A binder at this site on sulfite oxidase from Candidatus Kryptonia has to cover exposed leucine, methionine, proline and phenylalanine side chains while accommodating the lysines and amides around them. The surface is mostly helical, with an asparagine-rich loop at one edge, and the binder is a nanobody. All structures and outcomes here come from computational prediction and may not reflect real binding.

Target sequence (possibly one domain of the enzyme): MPFFIVQHRHESNNCPAKNPELGQMLLKHLASAKDYKIEIKSEGVVDGSHRLFLFVESESRENVENFMKPFSQFGEVEILSASLCESVVERGGC

Starting nanobody: QVQLVESGGGLVQAGGSLRLSCAASGRISDRAIFGWFRQAPGKEREFVAVVFTLTGFTDYAHSVKGRFTISRDNAKNTVYLQMNSLKPEDTAVYYCAVVNDIFHYDKFDYWGQGTQVTVSS

Computed backbone of the complex, before any changes:
Amino acid sequence: MPFFIVQHRHESNNCPAKNPELGQMLLKHLASAKDYKIEIKSEGVVDGSHRLFLFVESESRENVENFMKPFSQFGEVEILSASLCESVVERGGC
Amino acid sequence: QVQLVESGGGLVQAGGSLRLSCAASGRISDRAIFGWFRQAPGKEREFVAVVFTLTGFTDYAHSVKGRFTISRDNAKNTVYLQMNSLKPEDTAVYYCAVVNDIFHYDKFDYWGQGTQVTVSS
């Protein structure tokens, strides 16, 4: 299954976590990943820098784009096609 | 600088439908976020629905999901709440609210005066 590394970044004063309704809505959205045919393998926010990283599997980039759309309200979203380290080693190249 | 005016409330039988409108005036950011909230007598105000103006994303409180639909008309700066399959527990004053400053997402900055919805059994 295709693998993606996703970054969302926003300015510190644009942080939706400061708004209780928006913060809870975004957490609920992350929990709904399977409804978008997304499996989140790992996620986290870099302390102090307002950057969210997701490591996800999905059949298509379009599913990842649709899933990440609400985060585009608050800042940039970058979606990178990626491979697990095992896969890179097995095929002999990046 | 933003004013919100709700309309479309009224008395309706259980199982019926109403469409609320929220007319926004003033300078509305293309990144604004509009929400509907409601407050029944003796209860705290609760979230109902939200729409993001930039992305079109919507979300709903669990209690109204599948029955209520939020939408918006960019040309008229108007946000709607279509309420179907109304129940007596939907009886409340409904408020439109907006986060209009993209640098201050910490609260809904502007609120309408509210419109009464009463659902009789």

Numbering is sequential along each chain rather than by an antibody scheme. Each step mutates the parent, meaning the best design so far.

## Step 1: Thr55Val and Val99Ile

For the Thr55Val/Val99Ile variant, predicted affinity rises relative to the parent. In CDR2, Val55 keeps threonine's contacts with target Lys69, Ser72 and Gln73, and its backbone now hydrogen-bonds to Lys69 and Gln73. In CDR3, Val99 only grazes target Asn19, whereas the longer Ile99 reaches Leu22. Either gain in nonpolar surface could be responsible, and both mutations carry forward.

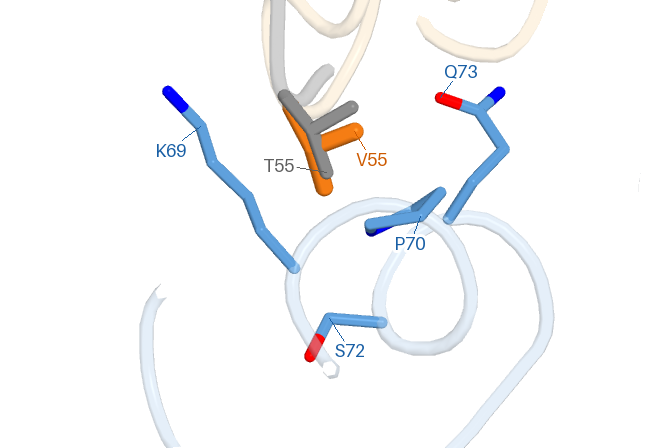
Thr55Val beside target Lys69, Pro70, Ser72 and Gln73, with the old side chain gray, the new one orange and target residues blue. These views use one predicted model apiece and draw its polar contacts as dashes; the text goes by what most predictions agree on, which may be fewer bonds.

## Step 2: Phe52Leu

Phe52Leu appears beneficial to binding in the model. This CDR2 residue gives up target Leu22 but still lies against Met25, Pro70, Gln73 and Phe74. Nearby, binder Phe57 regains contact with Met25 as Phe47 and Val50 lose it. The smaller side chain may let its neighbors settle better on the hydrophobic patch. Leu52 joins the parent.

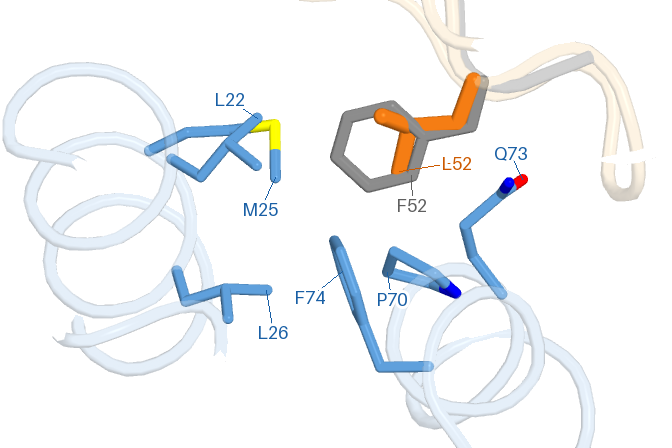
Phe52Leu among target Leu22, Met25, Pro70, Gln73 and Phe74.

## Step 3: Leu52Gln and Tyr105Asp

The Leu52Gln/Tyr105Asp variant is predicted to bind far less strongly than the parent and is dropped. The model cannot place it reliably, so its contacts are unknown. In the parent, Leu52 covers the hydrophobic patch and CDR3's Tyr105 rests on target Asn14, Leu22 and Phe74. Polar replacements at both probably suit that surface poorly.

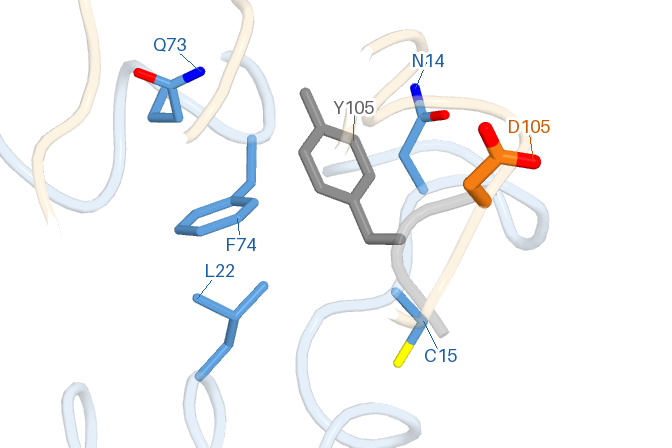
Tyr105Asp, with the variant laid onto the parent's pose, near target Asn14, Leu22 and Phe74.

## Step 4: Arg31Gln and Leu52Gln

Arg31Gln with Leu52Gln yields a binder expected to grip far less firmly, so the parent stays. Again no dependable pose emerges. The parent's Arg31, in CDR1, hydrogen-bonds to target Gln73 through both backbone and side chain. Gln52, shared with step 3, is the likelier culprit because burying an unpaired amide is costly, though it is not tested alone.

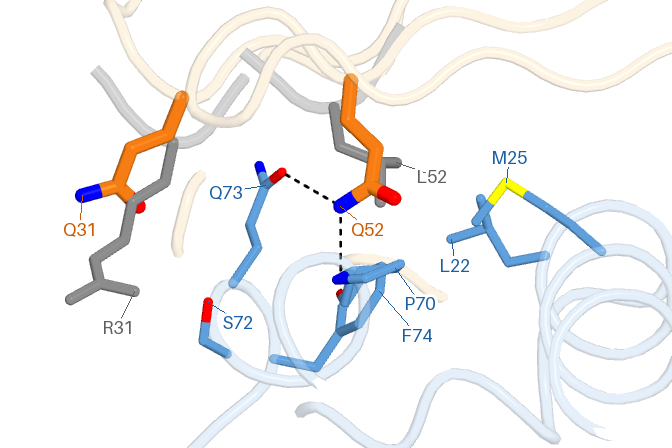
Leu52Gln and Arg31Gln with target Met25, Pro70, Gln73 and Phe74.

## Step 5: Val55Thr and Asp106Thr

In the Val55Thr/Asp106Thr variant, modelled recognition of the target is poorer, and neither mutation is kept. Thr55 touches the same residues as valine. In CDR3, Asp106 only brushes target Lys18 and Asn19, while Thr106 leans on Lys18 and hydrogen-bonds to Asn19 through its backbone. These contacts do not explain the loss. The hydroxyl restored at 55, or the negative charge removed near Lys18, might.

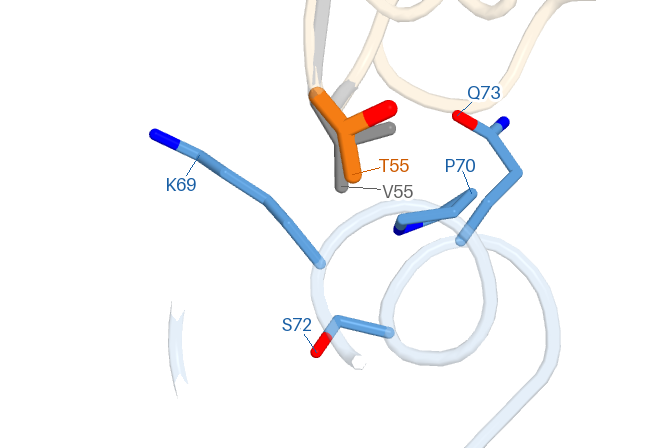
Val55Thr beside target Lys69, Pro70, Ser72 and Gln73.

## Step 6: Phe57Leu

With Phe57Leu, computed affinity falls sharply, and the parent stands. Leucine at this CDR2 position still meets target Met25, His29 and Pro70, but the surroundings shift: binder Ile33 and the Leu54 backbone lose Gln73, and Val55 trades Ser72 for Pro70. The broad, flat ring may seat the loop in a way leucine cannot.

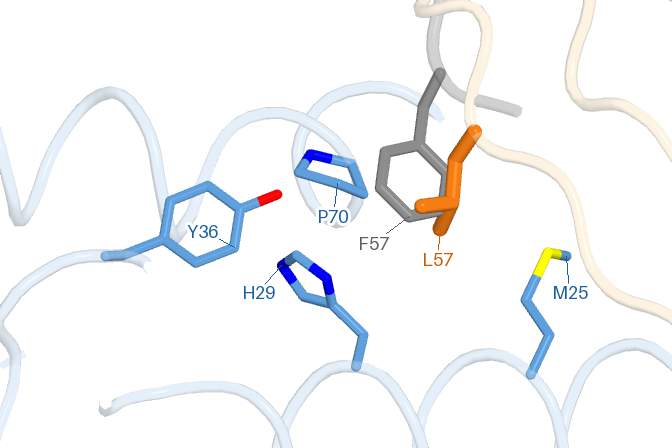
Phe57Leu facing target Met25, His29, Tyr36 and Pro70.

## Step 7: Leu52Ile and Asp106Ser

Leu52Ile with Asp106Ser appears strongly detrimental to predicted binding and is discarded. Ile52 holds target Met25, Gln73 and Phe74 but misses Pro70, while binder Ile33 and Val55 both slip off Gln73. Ser106, like aspartate, scarcely reaches the target. Branching nearer the backbone may distort the fit at 52, although the lost charge at 106 could also count.

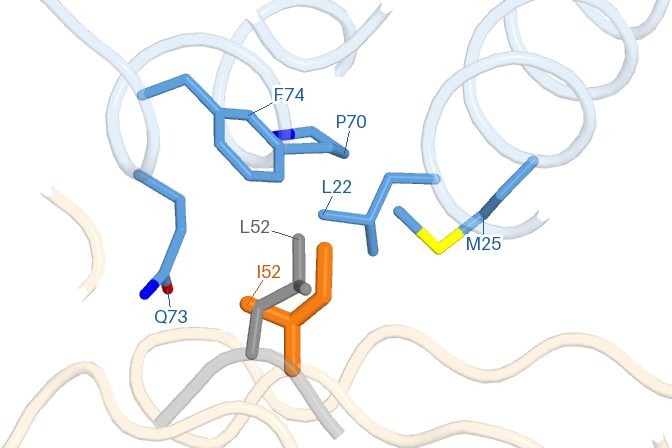
Leu52Ile among target Leu22, Met25, Pro70, Gln73 and Phe74.

## Step 8: Leu52Arg and Tyr105Met

The model suggests that the Leu52Arg/Tyr105Met variant binds much less strongly, and it goes no further. No trustworthy pose is found. Arginine brings a long, charged side chain to leucine's nonpolar seat, which plausibly dominates, but methionine also removes the ring lying against target Phe74.

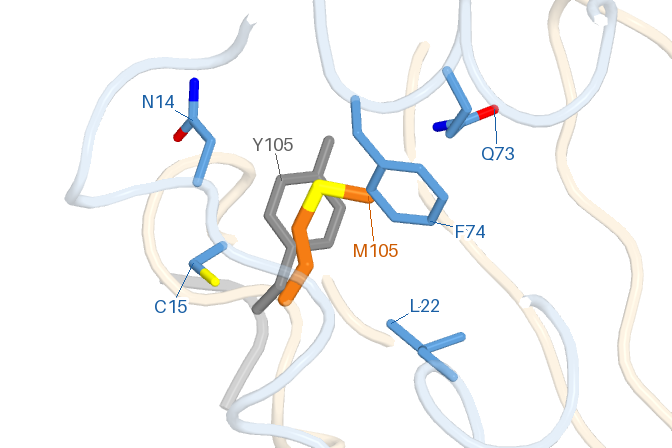
Tyr105Met, with the variant laid onto the parent's pose, near target Asn14, Leu22 and Phe74.

## Step 9: Arg31Gly and Tyr105Ala

Arg31Gly with Tyr105Ala yields a binder predicted to grip less firmly, leaving the parent unchanged. The backbone hydrogen bonds survive, from Gly31 to target Gln73 and from Ala105 to Asn19. Gone are arginine's bond to the Gln73 backbone and tyrosine's packing against Asn14, Leu22 and Phe74. Either loss could account for the decline.

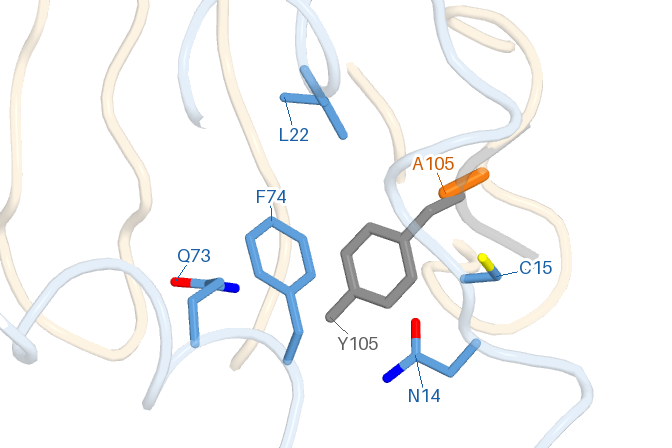
Tyr105Ala near target Asn14, Cys15, Leu22 and Phe74.

## Step 10: Phe103Asn and His104Asp

In the Phe103Asn/His104Asp variant, computed recognition is better, and it becomes the parent. Before and after, CDR3 residue 103 merely skims target Asn13 and Asn14, and residue 104 skims Asn13, so their contacts offer no explanation. Small polar residues may simply suit this exposed edge or the shape of the loop.

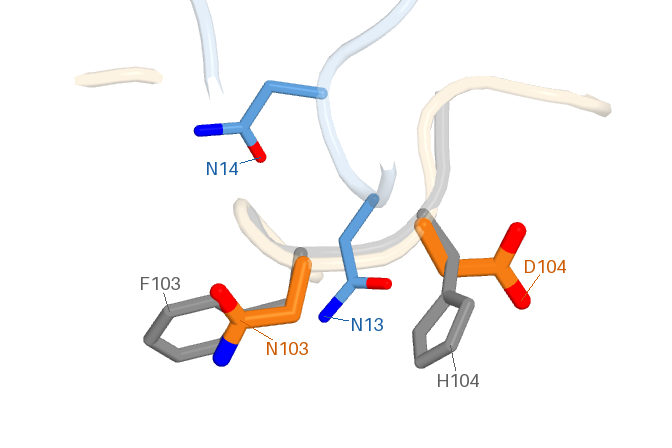
Phe103Asn and His104Asp beside target Asn13 and Asn14.

## Step 11: Ile33Trp

For the Ile33Trp variant, predicted affinity drops steeply, so isoleucine stays. In the parent, this CDR1 residue nestles against target Leu22, Gln73 and Phe74. With tryptophan the model finds no convincing arrangement, probably because the indole is too large for that space.

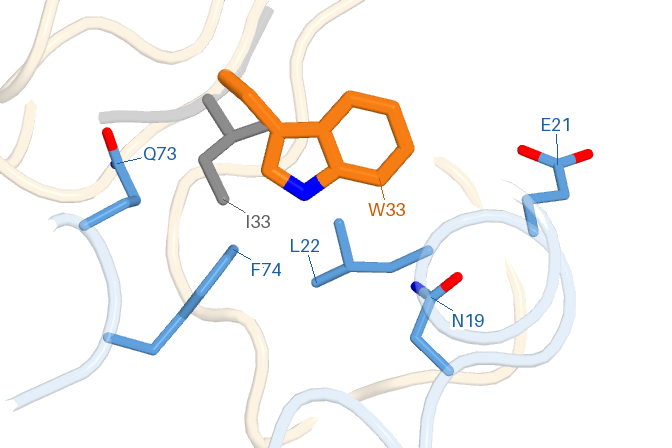
Ile33Trp near target Leu22, Gln73 and Phe74.

## Step 12: Ile33Leu and Leu52Phe

Ile33Leu with Leu52Phe appears highly detrimental in the model and is not retained. Leu33 touches the same residues as isoleucine, while Phe52 gains target Leu22 and loses Met25. Binder Phe47 and Val50 return to Met25, and Phe37 leaves Glu21. Undoing step 2 probably explains part of the loss, and the changed shape at 33 may add to it.

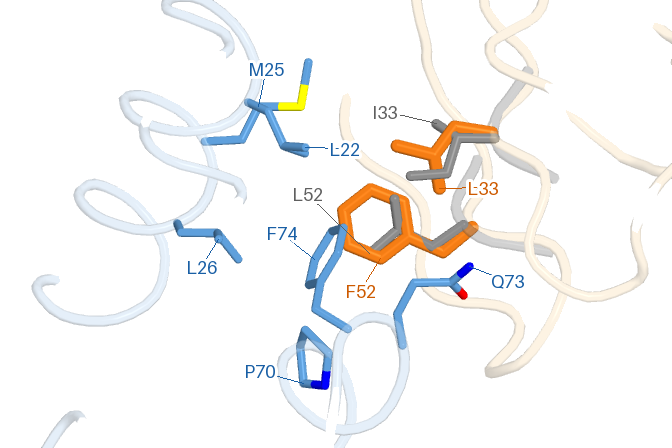
Leu52Phe and Ile33Leu among target Leu22, Met25, Pro70, Gln73 and Phe74.

## Step 13: Leu54Lys and Phe108Trp

The Leu54Lys/Phe108Trp variant is expected to bind about as strongly as the parent, which it does not replace. In CDR2, Lys54 preserves leucine's packing and backbone bond with target Gln73 and adds a hydrogen bond to the Ser72 backbone. In CDR3, Phe108 hardly meets Asn19, whereas Trp108 hydrogen-bonds to Glu21. The new bonds may only replace bonds to water, or the mutations may offset each other.

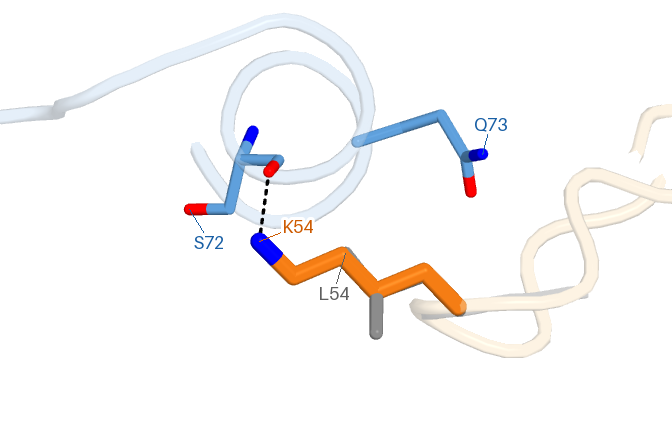
Leu54Lys beside target Ser72 and Gln73.

## Step 14: Leu54Val

Leu54Val yields a binder with a much weaker predicted grip and is set aside. Valine keeps both kinds of contact with target Gln73, but binder Val55 stops packing there and the Thr53 backbone gains a bond to it. These small shifts hardly explain so large a loss. Since lysine seems tolerated, valine's short, β-branched shape may be the problem.

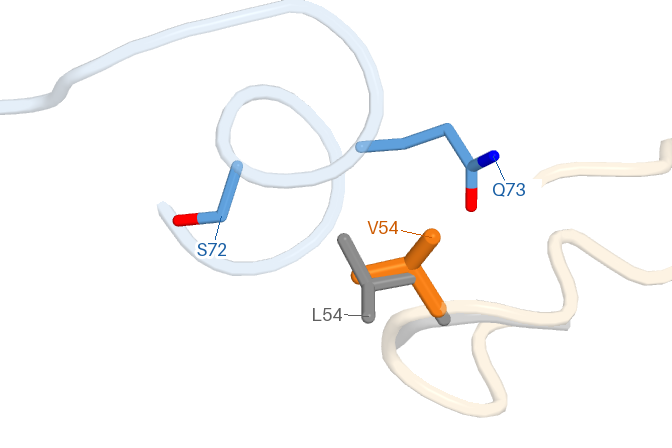
Leu54Val beside target Ser72 and Gln73.

## Step 15: Tyr105Asp

In the Tyr105Asp variant, predicted recognition is poorer, and tyrosine is retained. The parent's Tyr105 lies against target Asn14 and Phe74, with its backbone hydrogen-bonded to Asn13 and Asn19. Aspartate makes no lasting contact, suggesting that the ring helps anchor CDR3. The loss is milder than in step 3, consistent with Gln52 contributing there, although the parents differ.

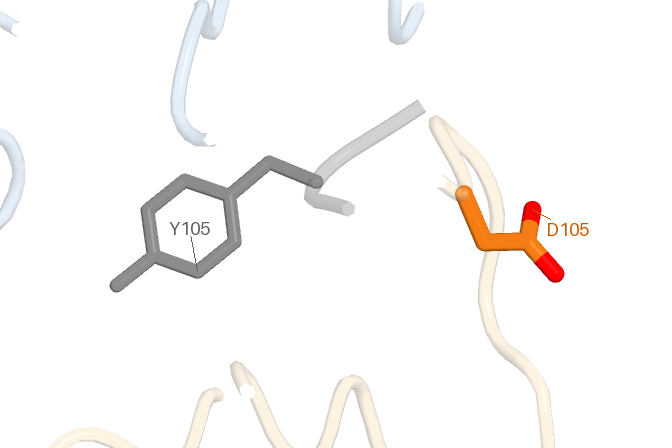
Tyr105Asp, with the parent laid onto the variant's pose and no target residue close enough to draw.

## Step 16: Val55Ala and Ile102Pro

With Val55Ala and Ile102Pro, modelled affinity falls, and both are left out. Ala55 keeps target Gln73 and picks up Pro70, but loses Ser72 and both the packing and backbone bond at Lys69. In CDR3, residue 102 remains only lightly in touch with Asn14. Alanine may be too small, though proline could also constrain CDR3 unfavorably.

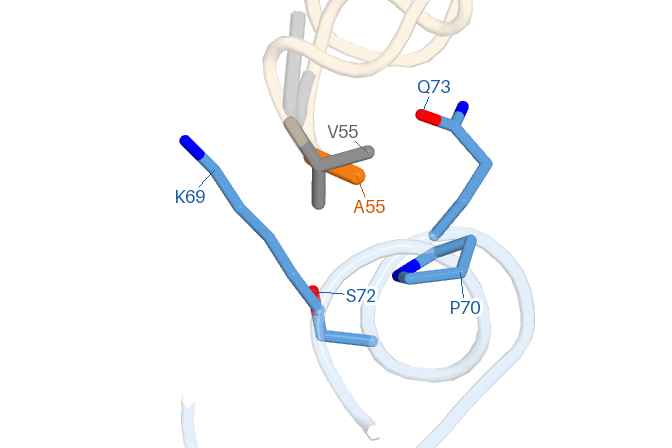
Val55Ala beside target Lys69, Pro70, Ser72 and Gln73.

## What the predictions favor

The best design comes from step 10 and carries Phe52Leu, Thr55Val, Val99Ile, Phe103Asn and His104Asp. It is predicted to bind far better than the start, with moderate confidence in the modelled interface.

Final nanobody: QVQLVESGGGLVQAGGSLRLSCAASGRISDRAIFGWFRQAPGKEREFVAVVLTLVGFTDYAHSVKGRFTISRDNAKNTVYLQMNSLKPEDTAVYYCAVINDINDYDKFDYWGQGTQVTVSS

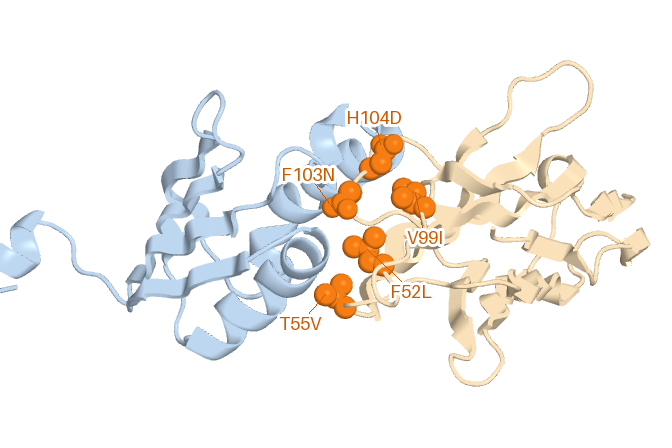
The final complex, with the target pale blue, the binder pale orange and side chains that differ from the start as orange spheres.

The predictions favor closely fitted nonpolar side chains over target Leu22, Met25, Pro70 and Phe74: isoleucine at binder position 33, leucine at 52 and aromatic rings at 57 and 105. Valine seems to suit 55, and 54 appears to need a longer side chain without β-branching. Around this core, the backbones of binder residues 31, 54 and 55 hydrogen-bond to target Gln73, and binder Asp59 forms a salt bridge with Lys28. The exposed pair at 103 and 104 does well as asparagine and aspartate.

The predictions argue against tryptophan at 33, valine at 54, leucine at 57 and aspartate at 105. Polar or charged residues at 52 also look unfavorable, though they are seen only alongside other mutations. Shape matters even among hydrophobic residues, and an added hydrogen bond does not guarantee better predicted binding.